Client: My target is a bacterial BON domain-containing protein: MAADVEVRRMVLREIGKRHIDTSRLDVQVFHGVVYLRGTVSGMRGHDVDLKAEMEIIRRVLRQRPGVRDVVIDLIFR
My starting binder is an antibody Fv: VH: QVQLVESGGGVVQPGRSLRLSCAASGFTFRYFGMHWVRQAPGKGLEWVAVINSKDGSTYSVDSVKGRFTISRDNSKNTLFLQMNSLRAEDTAVYYCAKDMLYYAPFDGMDVWGQGTTVTVSS VL: QSVLTQPPSVSAAPGQKVTISCSGSSSDVDEDYISWYQQLPGTAPKLLIYDNTDRASGIPDRFSGSKSGTSTTLGITGLQTGDEADYYCGTEDGSKDPYVFGGGTKLTVL

Folding the sequences together gives this model.
């Protein structure tokens, strides 16, 4: 759906601002529900608590227009 | 000291080919999408092409589709633009630019090279 | 290609404030994320603002961005002669071309 496409763009922008290697992250949006699947890992030179960072991202995304829920199903490496 | 340096510009006749290169340093090249943007003499900026960092997908403006191919070699921190079947209207300064987002679709271009000049004339 | 409309030129005296508009024709509310670029004479463009309002690293706070509907504005306060440049807005165009620039605005500092 057009709205889900716009939400997916916003999600990718929000995640892309953070020091997280998301090369193997899959983002899907279906009826306003954001699904984060696959693998996230640390970036060289950045000491980031990946689980904590993804929880911050989930909280931020849930506050955005068009987002009903965020489902996290990730492997953290 | 993040830096992008373009090379490969020159003067060529219509119908000929050129390959532009952009050497990147001071940042982890493979994390970021990379763009080519051109500017004809006395004119504004025109976006030309992009290559995504995540899946290597490419997009280009319609006027260059089928003629220009953007590519990258992450092991050499180098971006390329292969320009075939050049036309007079391709005359411009060509800039290499880094997207600011990690592994994401496009946002702002936060680092630019100095540009390399391509002149297509008989 | 999508059209981002900018005034061709603006001018103001040193120390004054100027605004530069960038307008799209999109009916999708909150879809556009506008960036602003400064191009000083003879140089490459430099990112000033991204996501409508956010300043790029190292950009002083006298440069600001704002958005209202489909119109986005770059504001420059405390104008300096060194601000004389061409200014471009740009955005991702999600349908056909992934990115598009406005036509540019020439700022003259009198």
């Amino acid at each position: 759906m057009a709205a889900d496409v716009e939400v997916r763009r916003m999600v990718l922008r929000e995640i892309g601002k953070r020091h997280i290697d998301t090369s193997r992250l899959d983002v899907q949006v279906f009826h306003g529900v954001v699904y984060l699947r696959g693998t996230v890992s640390g970036m060289r030179g950045h000491d980031v608590d990946l689980k904590a960072e993804m929880e911050i991202i989930r909280r931020v995304l849930r506050q955005r227009p068009g987002v009903r829920d965020v489902v996290i199903d990730l492997i953290f490496r | 000291q993040v830096q992008l340096v373009e090379s490969g510009g020159g003067v060529v006749q219509p119908g000929r080919s050129l390959r532009l290169s952009c050497a990147a340093s001071g940042f982890t090249f493979r994390y970021f999408g990379m763009h080519w943007v051109r500017q004809a003499p006395g004119k504004g900026l025109e976006w030309v092409a992009v290559i995504n960092s995540k899946d290597g997908s490419t997009y280009s403006v319609d006027s260059v589709k089928g003629r220009f191919t953007i590519s990258r070699d992450n092991s050499k921190n180098t971006l390329f633009l292969q320009m075939n079947s050049l036309r007079a209207e391709d005359t411009a300064v060509y800039y290499c630019a880094k997207d600011m987002l990690y592994y994401a679709p496009f946002d702002g271009m936060d680092v630019w090279g100095q540009g390399t000049t391509v002149t297509v004339s008989s | 290609q999508s059209v981002l409309t900018q005034p061709p030129s603006v001018s103001a005296a040193p120390g004054q404030k100027v605004t530069i508009s960038c307008s799209g024709s999109s009916s999708d509310v909150d879809e556009d994320y506008i960036s602003w670029y400064q191009q000083l004479p003879g140089t490459a463009p430099k990112l000033l603002i991204y996501d409508n309002t956010d300043r790029a690293s190292g950009i002083p706070d006298r440069f600001s961005g704002s958005k209202s509907g489909t119109s986005t504005t770059l504001g420059i306060t405390g104008l300096q002669t060194g601000d004389e440049a061409d200014y471009y807005c740009g955005t991702e165009d999600g349908s056909k071309d992934p990115y598009v620039f406005g036509g540019g605005t020439k700022l003259t500092v009198l």
Where do they meet?

Consultant: CDR-H3 lies across the target's helical L12, R13, G16 and K17, the following loop from R18 to S23, and M43. The light chain faces basic R9, R13 and K17. H: and L: mark the binder's heavy and light chains, each numbered sequentially; target residues have no prefix. All structures and mutation effects here are inferred from computation, not measured.

Client: The starting design is our first baseline. Verdict on H:T28->P?

Consultant: H:T28, in CDR-H1, has no stable target contact. The prediction is detrimental, so the baseline stays. Proline makes no contact either. Elsewhere, L:D51 gains a salt bridge to R13 and L:E31 loses a backbone hydrogen bond to R9, which doesn't clearly explain the drop.

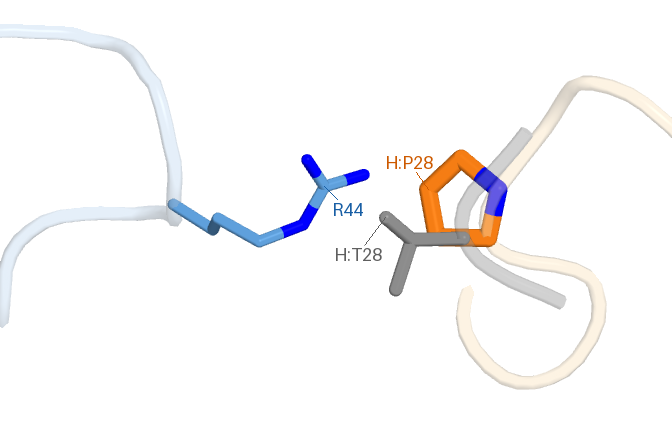
H:T28->P near R44, with the old side chain gray, the new one orange and the target blue. Only one of the repeated predictions is pictured each time, with dashes for its possible hydrogen bonds; the text follows the consensus of the predictions, so the two can differ.

Client: Up, down or flat: how does H:Y103->F affect binding?

Consultant: H:Y103, in CDR-H3, rests against D21, T22, S23 and M43. Predicted binding goes up, making this the baseline. Phenylalanine keeps those contacts, while H:R30 gains a salt bridge to D21 and L:E31 loses its bond to R9. The patch seems to suit a ring without a hydroxyl, which can be costly to bury.

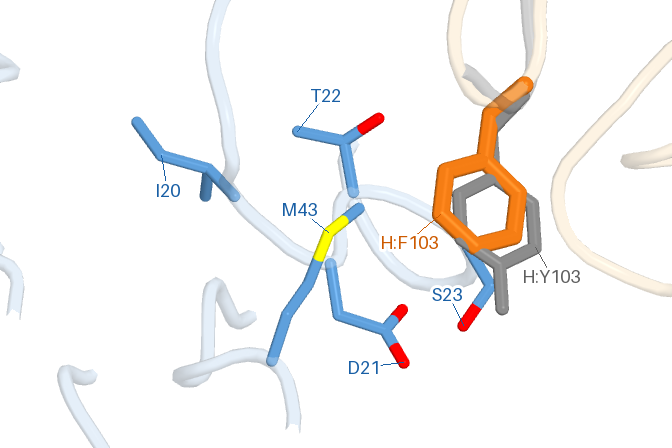
H:Y103->F beside D21, T22, S23 and M43.

Client: Does binding survive H:G33->A + H:D107->G intact?

Consultant: H:G33 in CDR-H1 has no lasting contact, and H:D107 in CDR-H3 now only grazes R13 and K17. Yes, and it is predicted to improve, so both carry forward. Alanine stays off the target, glycine brushes R13, and L:E92 loses its salt bridge to R13. The contacts don't explain the gain, and neither mutation can be credited alone.

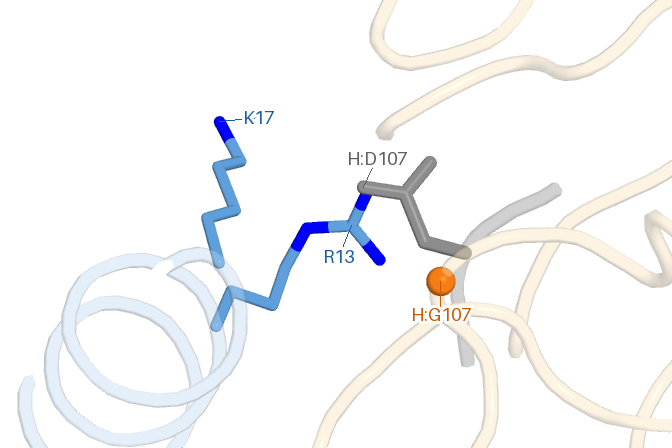
H:D107->G beside R13 and K17.

Client: Tell me what H:A104->T does to affinity.

Consultant: H:A104, in CDR-H3, sits against L12 on the target helix. The mutation raises predicted affinity and joins the baseline. Threonine still meets L12, while L:Y33 loses a hydrogen bond to R64. The larger, branched side chain may fit the leucine more snugly.

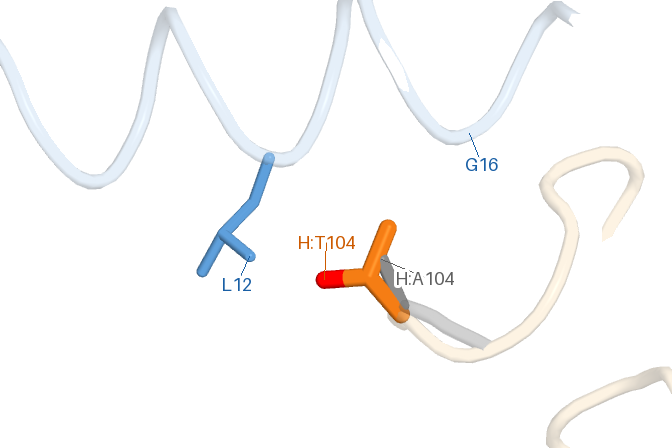
H:A104->T beside L12 and G16.

Client: Is binding enhanced by H:L101->Y + L:E92->D?

Consultant: H:L101 in CDR-H3 lies along R13, G16 and K17, and L:E92 in CDR-L3 forms a salt bridge with R9. No, modelled binding is diminished, and the pair is dropped. Both replacements keep those partners, and H:Y31 gains a hydrogen bond to the R44 backbone. Tyrosine's bulk or aspartate's shorter reach could be responsible; this round cannot separate them.

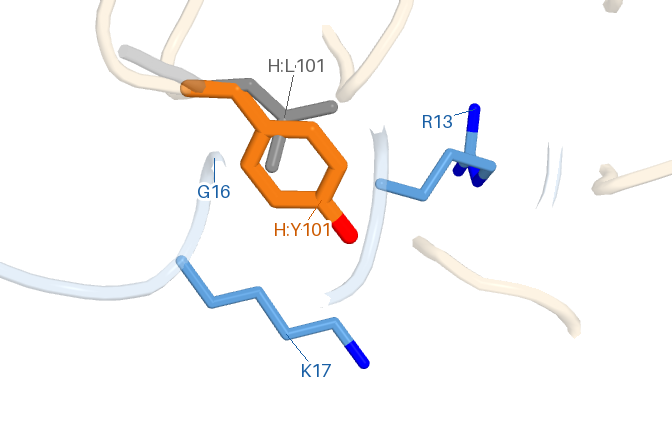
H:L101->Y beside R13, G16 and K17.

Client: Verdict on L:D30->S?

Consultant: L:D30, in CDR-L1, makes no persistent target contact. Neutral in the prediction, so the baseline stands. Serine finds no partner either, suggesting this charge contributes little.

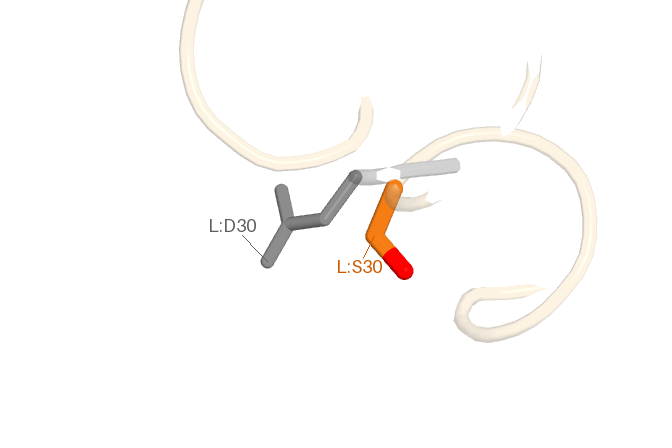
L:D30->S, with no target residue close enough to show.

Client: Up, down or flat for L:E92->D alone?

Consultant: L:E92 pairs with R9. Predicted binding is flat, and glutamate stays. Aspartate makes the same salt bridge, so either acid appears adequate. That points to H:L101->Y, alone or in combination, as the earlier liability, perhaps because a rigid ring fits the helix less well than leucine.

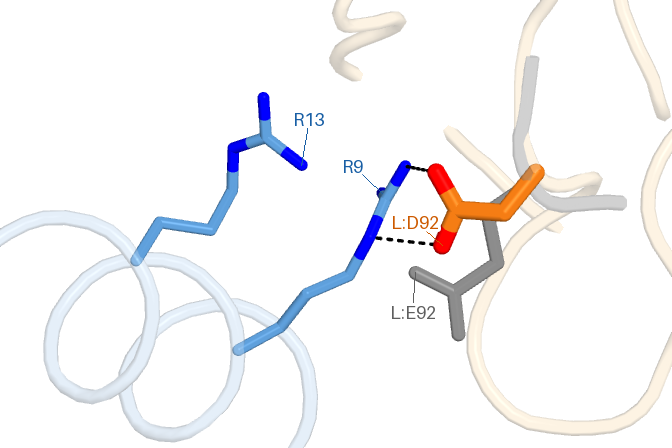
L:E92->D beside R9 and R13.

Client: Does binding survive L:E31->R intact?

Consultant: In this baseline, L:E31 in CDR-L1 has no consistent partner. Yes, intact as modelled, though with no gain to carry forward. Arginine doesn't engage the target either, probably why reversing the charge matters so little.

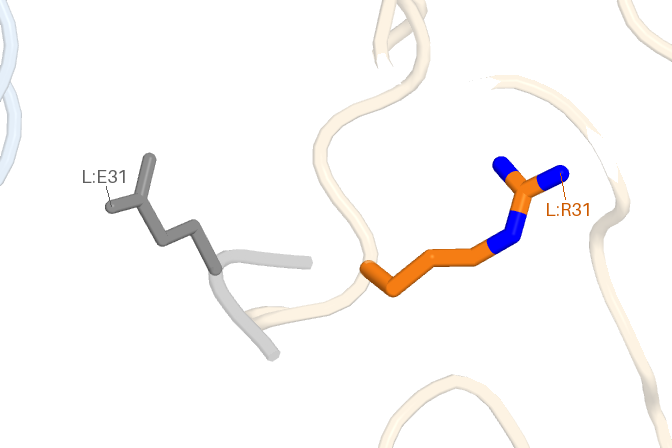
L:E31->R, with the old binder overlaid on the new pose and no target residue close enough to show.

Client: What does H:F103->S + L:D51->E do to affinity?

Consultant: H:F103 covers D21, T22 and S23, while L:D51 in CDR-L2 forms salt bridges with R13 and K17. The pair lowers predicted affinity sharply and is discarded. Serine trades the ring's packing for a hydrogen bond to T22. Glutamate keeps both bridges but approaches the like-charged E14. H:K54 loses its bond to the T22 backbone, and R9 loses L:Y33 while gaining hydrogen bonds with H:T104 and H:P105. Lost packing and charge repulsion are both plausible causes.

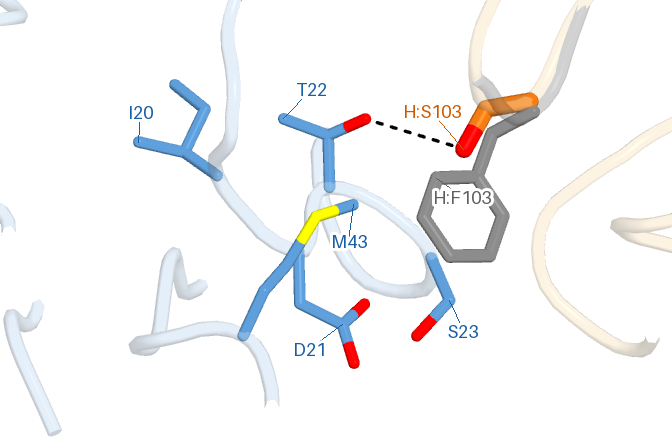
H:F103->S beside D21, T22, S23 and M43.

Client: Is binding enhanced by L:Y33->W?

Consultant: L:Y33, in CDR-L1, leans on R9 and R13. No, predicted binding is essentially unaltered, so tyrosine remains. Tryptophan touches M10 and R13 instead, apparently an even exchange of packing surfaces.

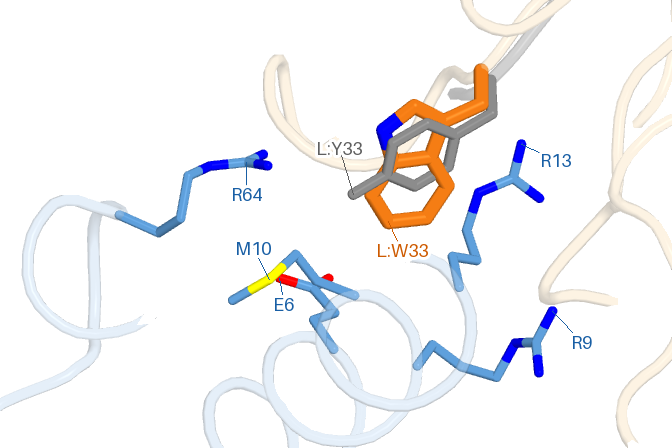
L:Y33->W beside R9, M10 and R13.

Client: Verdict on H:T104->D?

Consultant: H:T104 rests on L12. The computed effect is detrimental, so threonine stays. Aspartate still touches L12, while L:Y33 leaves R9 and hydrogen bonds to R64. A carboxylate is probably a poorer neighbor for a hydrophobic leucine than an uncharged side chain is.

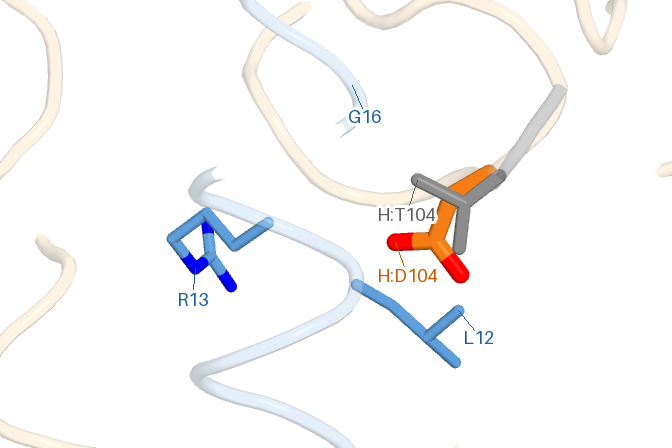
H:T104->D beside L12, R13 and G16.

Client: Up, down or flat: how does L:T91->Q affect binding?

Consultant: L:T91, in CDR-L3, has no regular contact with the target. Flat, by prediction, and the baseline holds. Glutamine's extra length brings no new interaction.

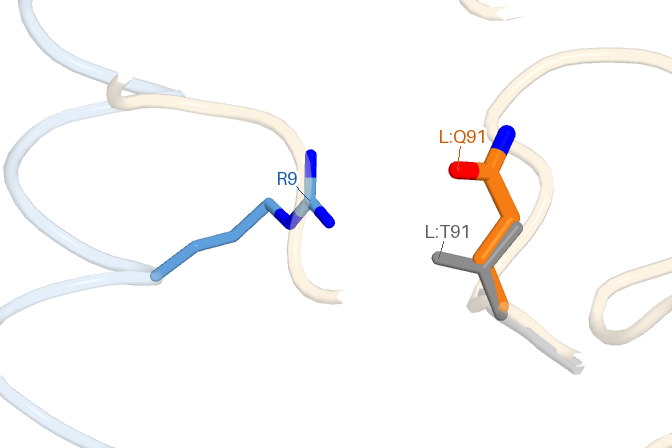
L:T91->Q near R9.

Client: Does binding survive H:Y31->F intact?

Consultant: H:Y31, in CDR-H1, lies against M43. Yes, it is expected to stay intact, and the baseline is unchanged. Phenylalanine meets M43 too, suggesting that the ring supplies the contact and the hydroxyl is dispensable.

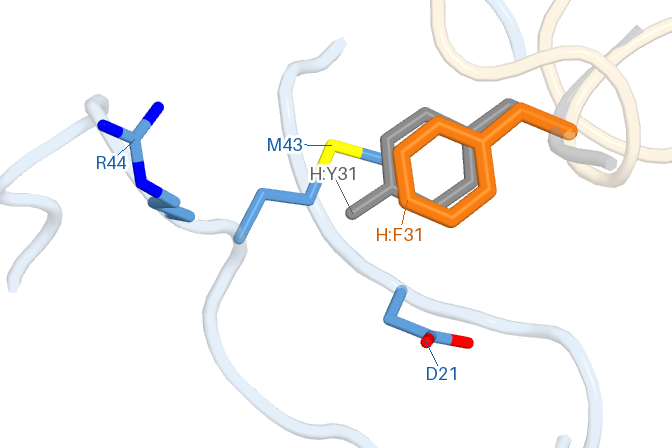
H:Y31->F beside D21, M43 and R44.

Client: Tell me what H:K54->S + H:L101->A does to affinity.

Consultant: H:K54, in CDR-H2, hydrogen bonds to the backbones of T22 and L25 and touches S23. H:L101 spans R13, G16 and K17. Predicted affinity falls steeply, so neither is kept. Serine retains only S23, and alanine only G16. H:Y102, H:F103 and L:Y33 also lose packing against R18, T22 and R9, respectively, although H:Y31 gains a bond to the R44 backbone. Both replacements seem too short to reach their old partners, but their shares of the loss are unknown.

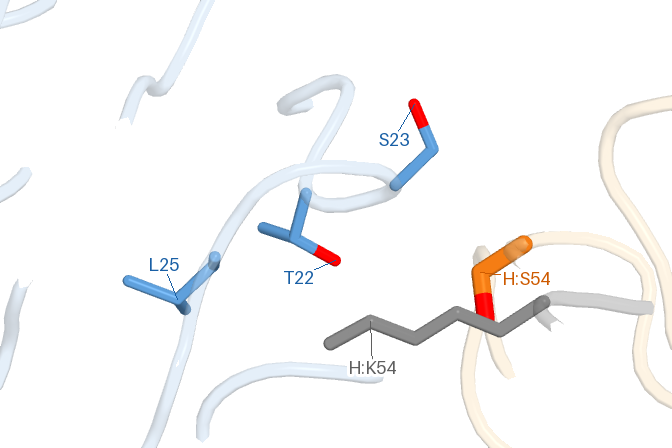
H:K54->S beside T22, S23 and L25.

Client: Is binding enhanced by H:Y102->Q + H:T104->I?

Consultant: H:Y102, in CDR-H3, nestles among G16, R18, H19 and M43, hydrogen bonding to H19 and, backbone to backbone, to G16. H:T104 touches L12. No, modelled binding is diminished, and the baseline stays. Glutamine keeps G16 and M43 and bonds to T22 and the R18 and I20 backbones, but loses H19. Isoleucine reaches L12 and R13. The pose shifts: H:Y31 moves from M43 to D21 and S23, H:R30 loses D21, and H:K54 loses T22. The new hydrogen bonds may not repay that disruption, which cannot be assigned to either mutation alone.

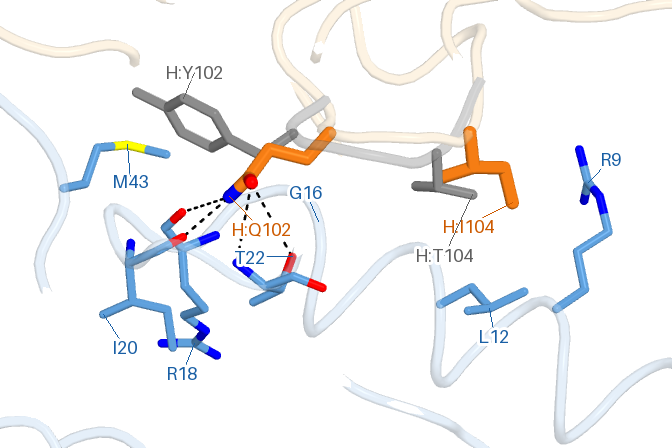
H:Y102->Q + H:T104->I among L12, G16, R18, I20, T22 and M43.

Client: Verdict on L:E31->I?

Consultant: L:E31 still lacks a stable target partner. The prediction is neutral, so glutamate remains. Isoleucine makes no contact either; acidic, basic and hydrophobic side chains all seem tolerated here.

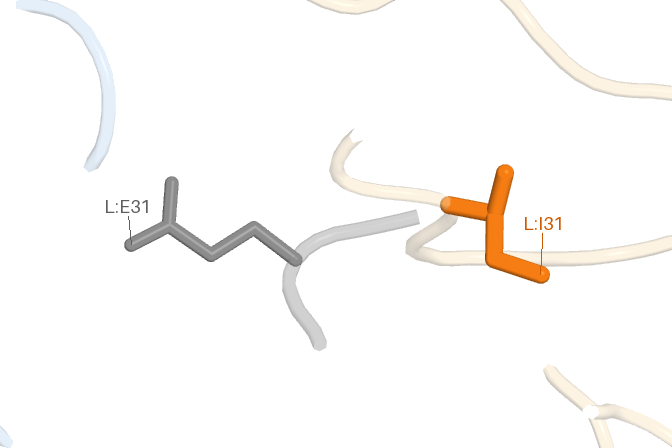
L:E31->I, with the old binder overlaid on the new pose and no target residue near enough to draw.

Client: Up, down or flat for H:F103->R?

Consultant: H:F103 lies over D21, T22 and S23. Predicted binding goes far down, and phenylalanine stays. Arginine touches T22 and S23 and hydrogen bonds to their backbones, but loses D21. H:Y102 picks up contacts along this loop, while H:R30 loses its salt bridge and H:K54 loses T22 and S23. A flexible cation probably substitutes poorly for the ring and may unsettle those basic neighbors.

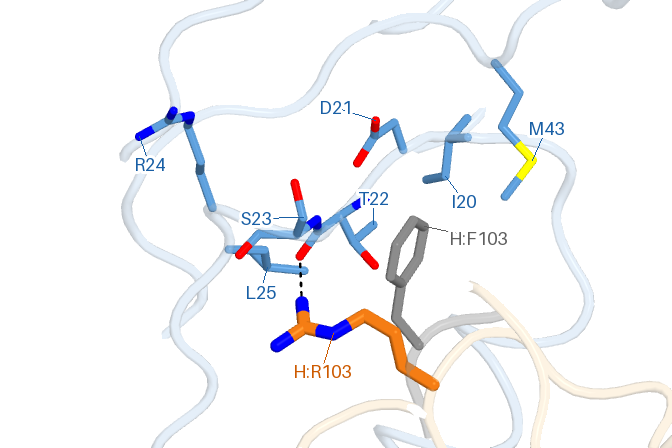
H:F103->R beside the target stretch from I20 to L25, and M43.

Client: Which design is best overall?

Consultant: The baseline carrying H:G33->A + H:Y103->F + H:A104->T + H:D107->G. It ranks far above the start, with a confidently predicted interface, though real binding is unknown. Its sequence is: VH: QVQLVESGGGVVQPGRSLRLSCAASGFTFRYFAMHWVRQAPGKGLEWVAVINSKDGSTYSVDSVKGRFTISRDNSKNTLFLQMNSLRAEDTAVYYCAKDMLYFTPFGGMDVWGQGTTVTVSS VL: QSVLTQPPSVSAAPGQKVTISCSGSSSDVDEDYISWYQQLPGTAPKLLIYDNTDRASGIPDRFSGSKSGTSTTLGITGLQTGDEADYYCGTEDGSKDPYVFGGGTKLTVL

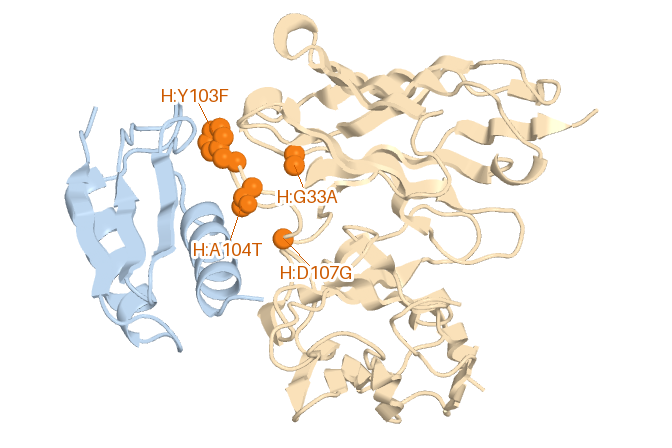
The whole final complex, with the target pale blue, the binder pale orange and side chains that differ from the start as orange spheres.

Client: What does this target want from a binder?

Consultant: The predictions favor an uncharged CDR-H3 surface across the helix and adjoining loop. The clearest preferences are phenylalanine at H:103, over D21 to S23, and threonine at H:104, against L12. They also favor leucine at H:101 along the helix, tyrosine at H:102 by H19, and H:A33 together with H:G107, though that evidence comes from paired mutations.

Around this core, the best model has H:K54 bonding to the target loop's backbone, H:R30 pairing with D21, and the H:F106 backbone bonding to R13. Aromatic rings at H:31 and L:33 add packing with some freedom of identity. Light-chain acids meet the basic helix: L:D51 for R13 and K17, and either acid at L:92 for R9.

The predictions disfavor arginine at H:103, aspartate at H:104, proline at H:28, and combinations that shrink the main contact residues. Extra hydrogen bonds are no assurance of a better design when packing is lost, and the mutations at noncontacting L:30, L:31 and L:91 offer no predicted gain.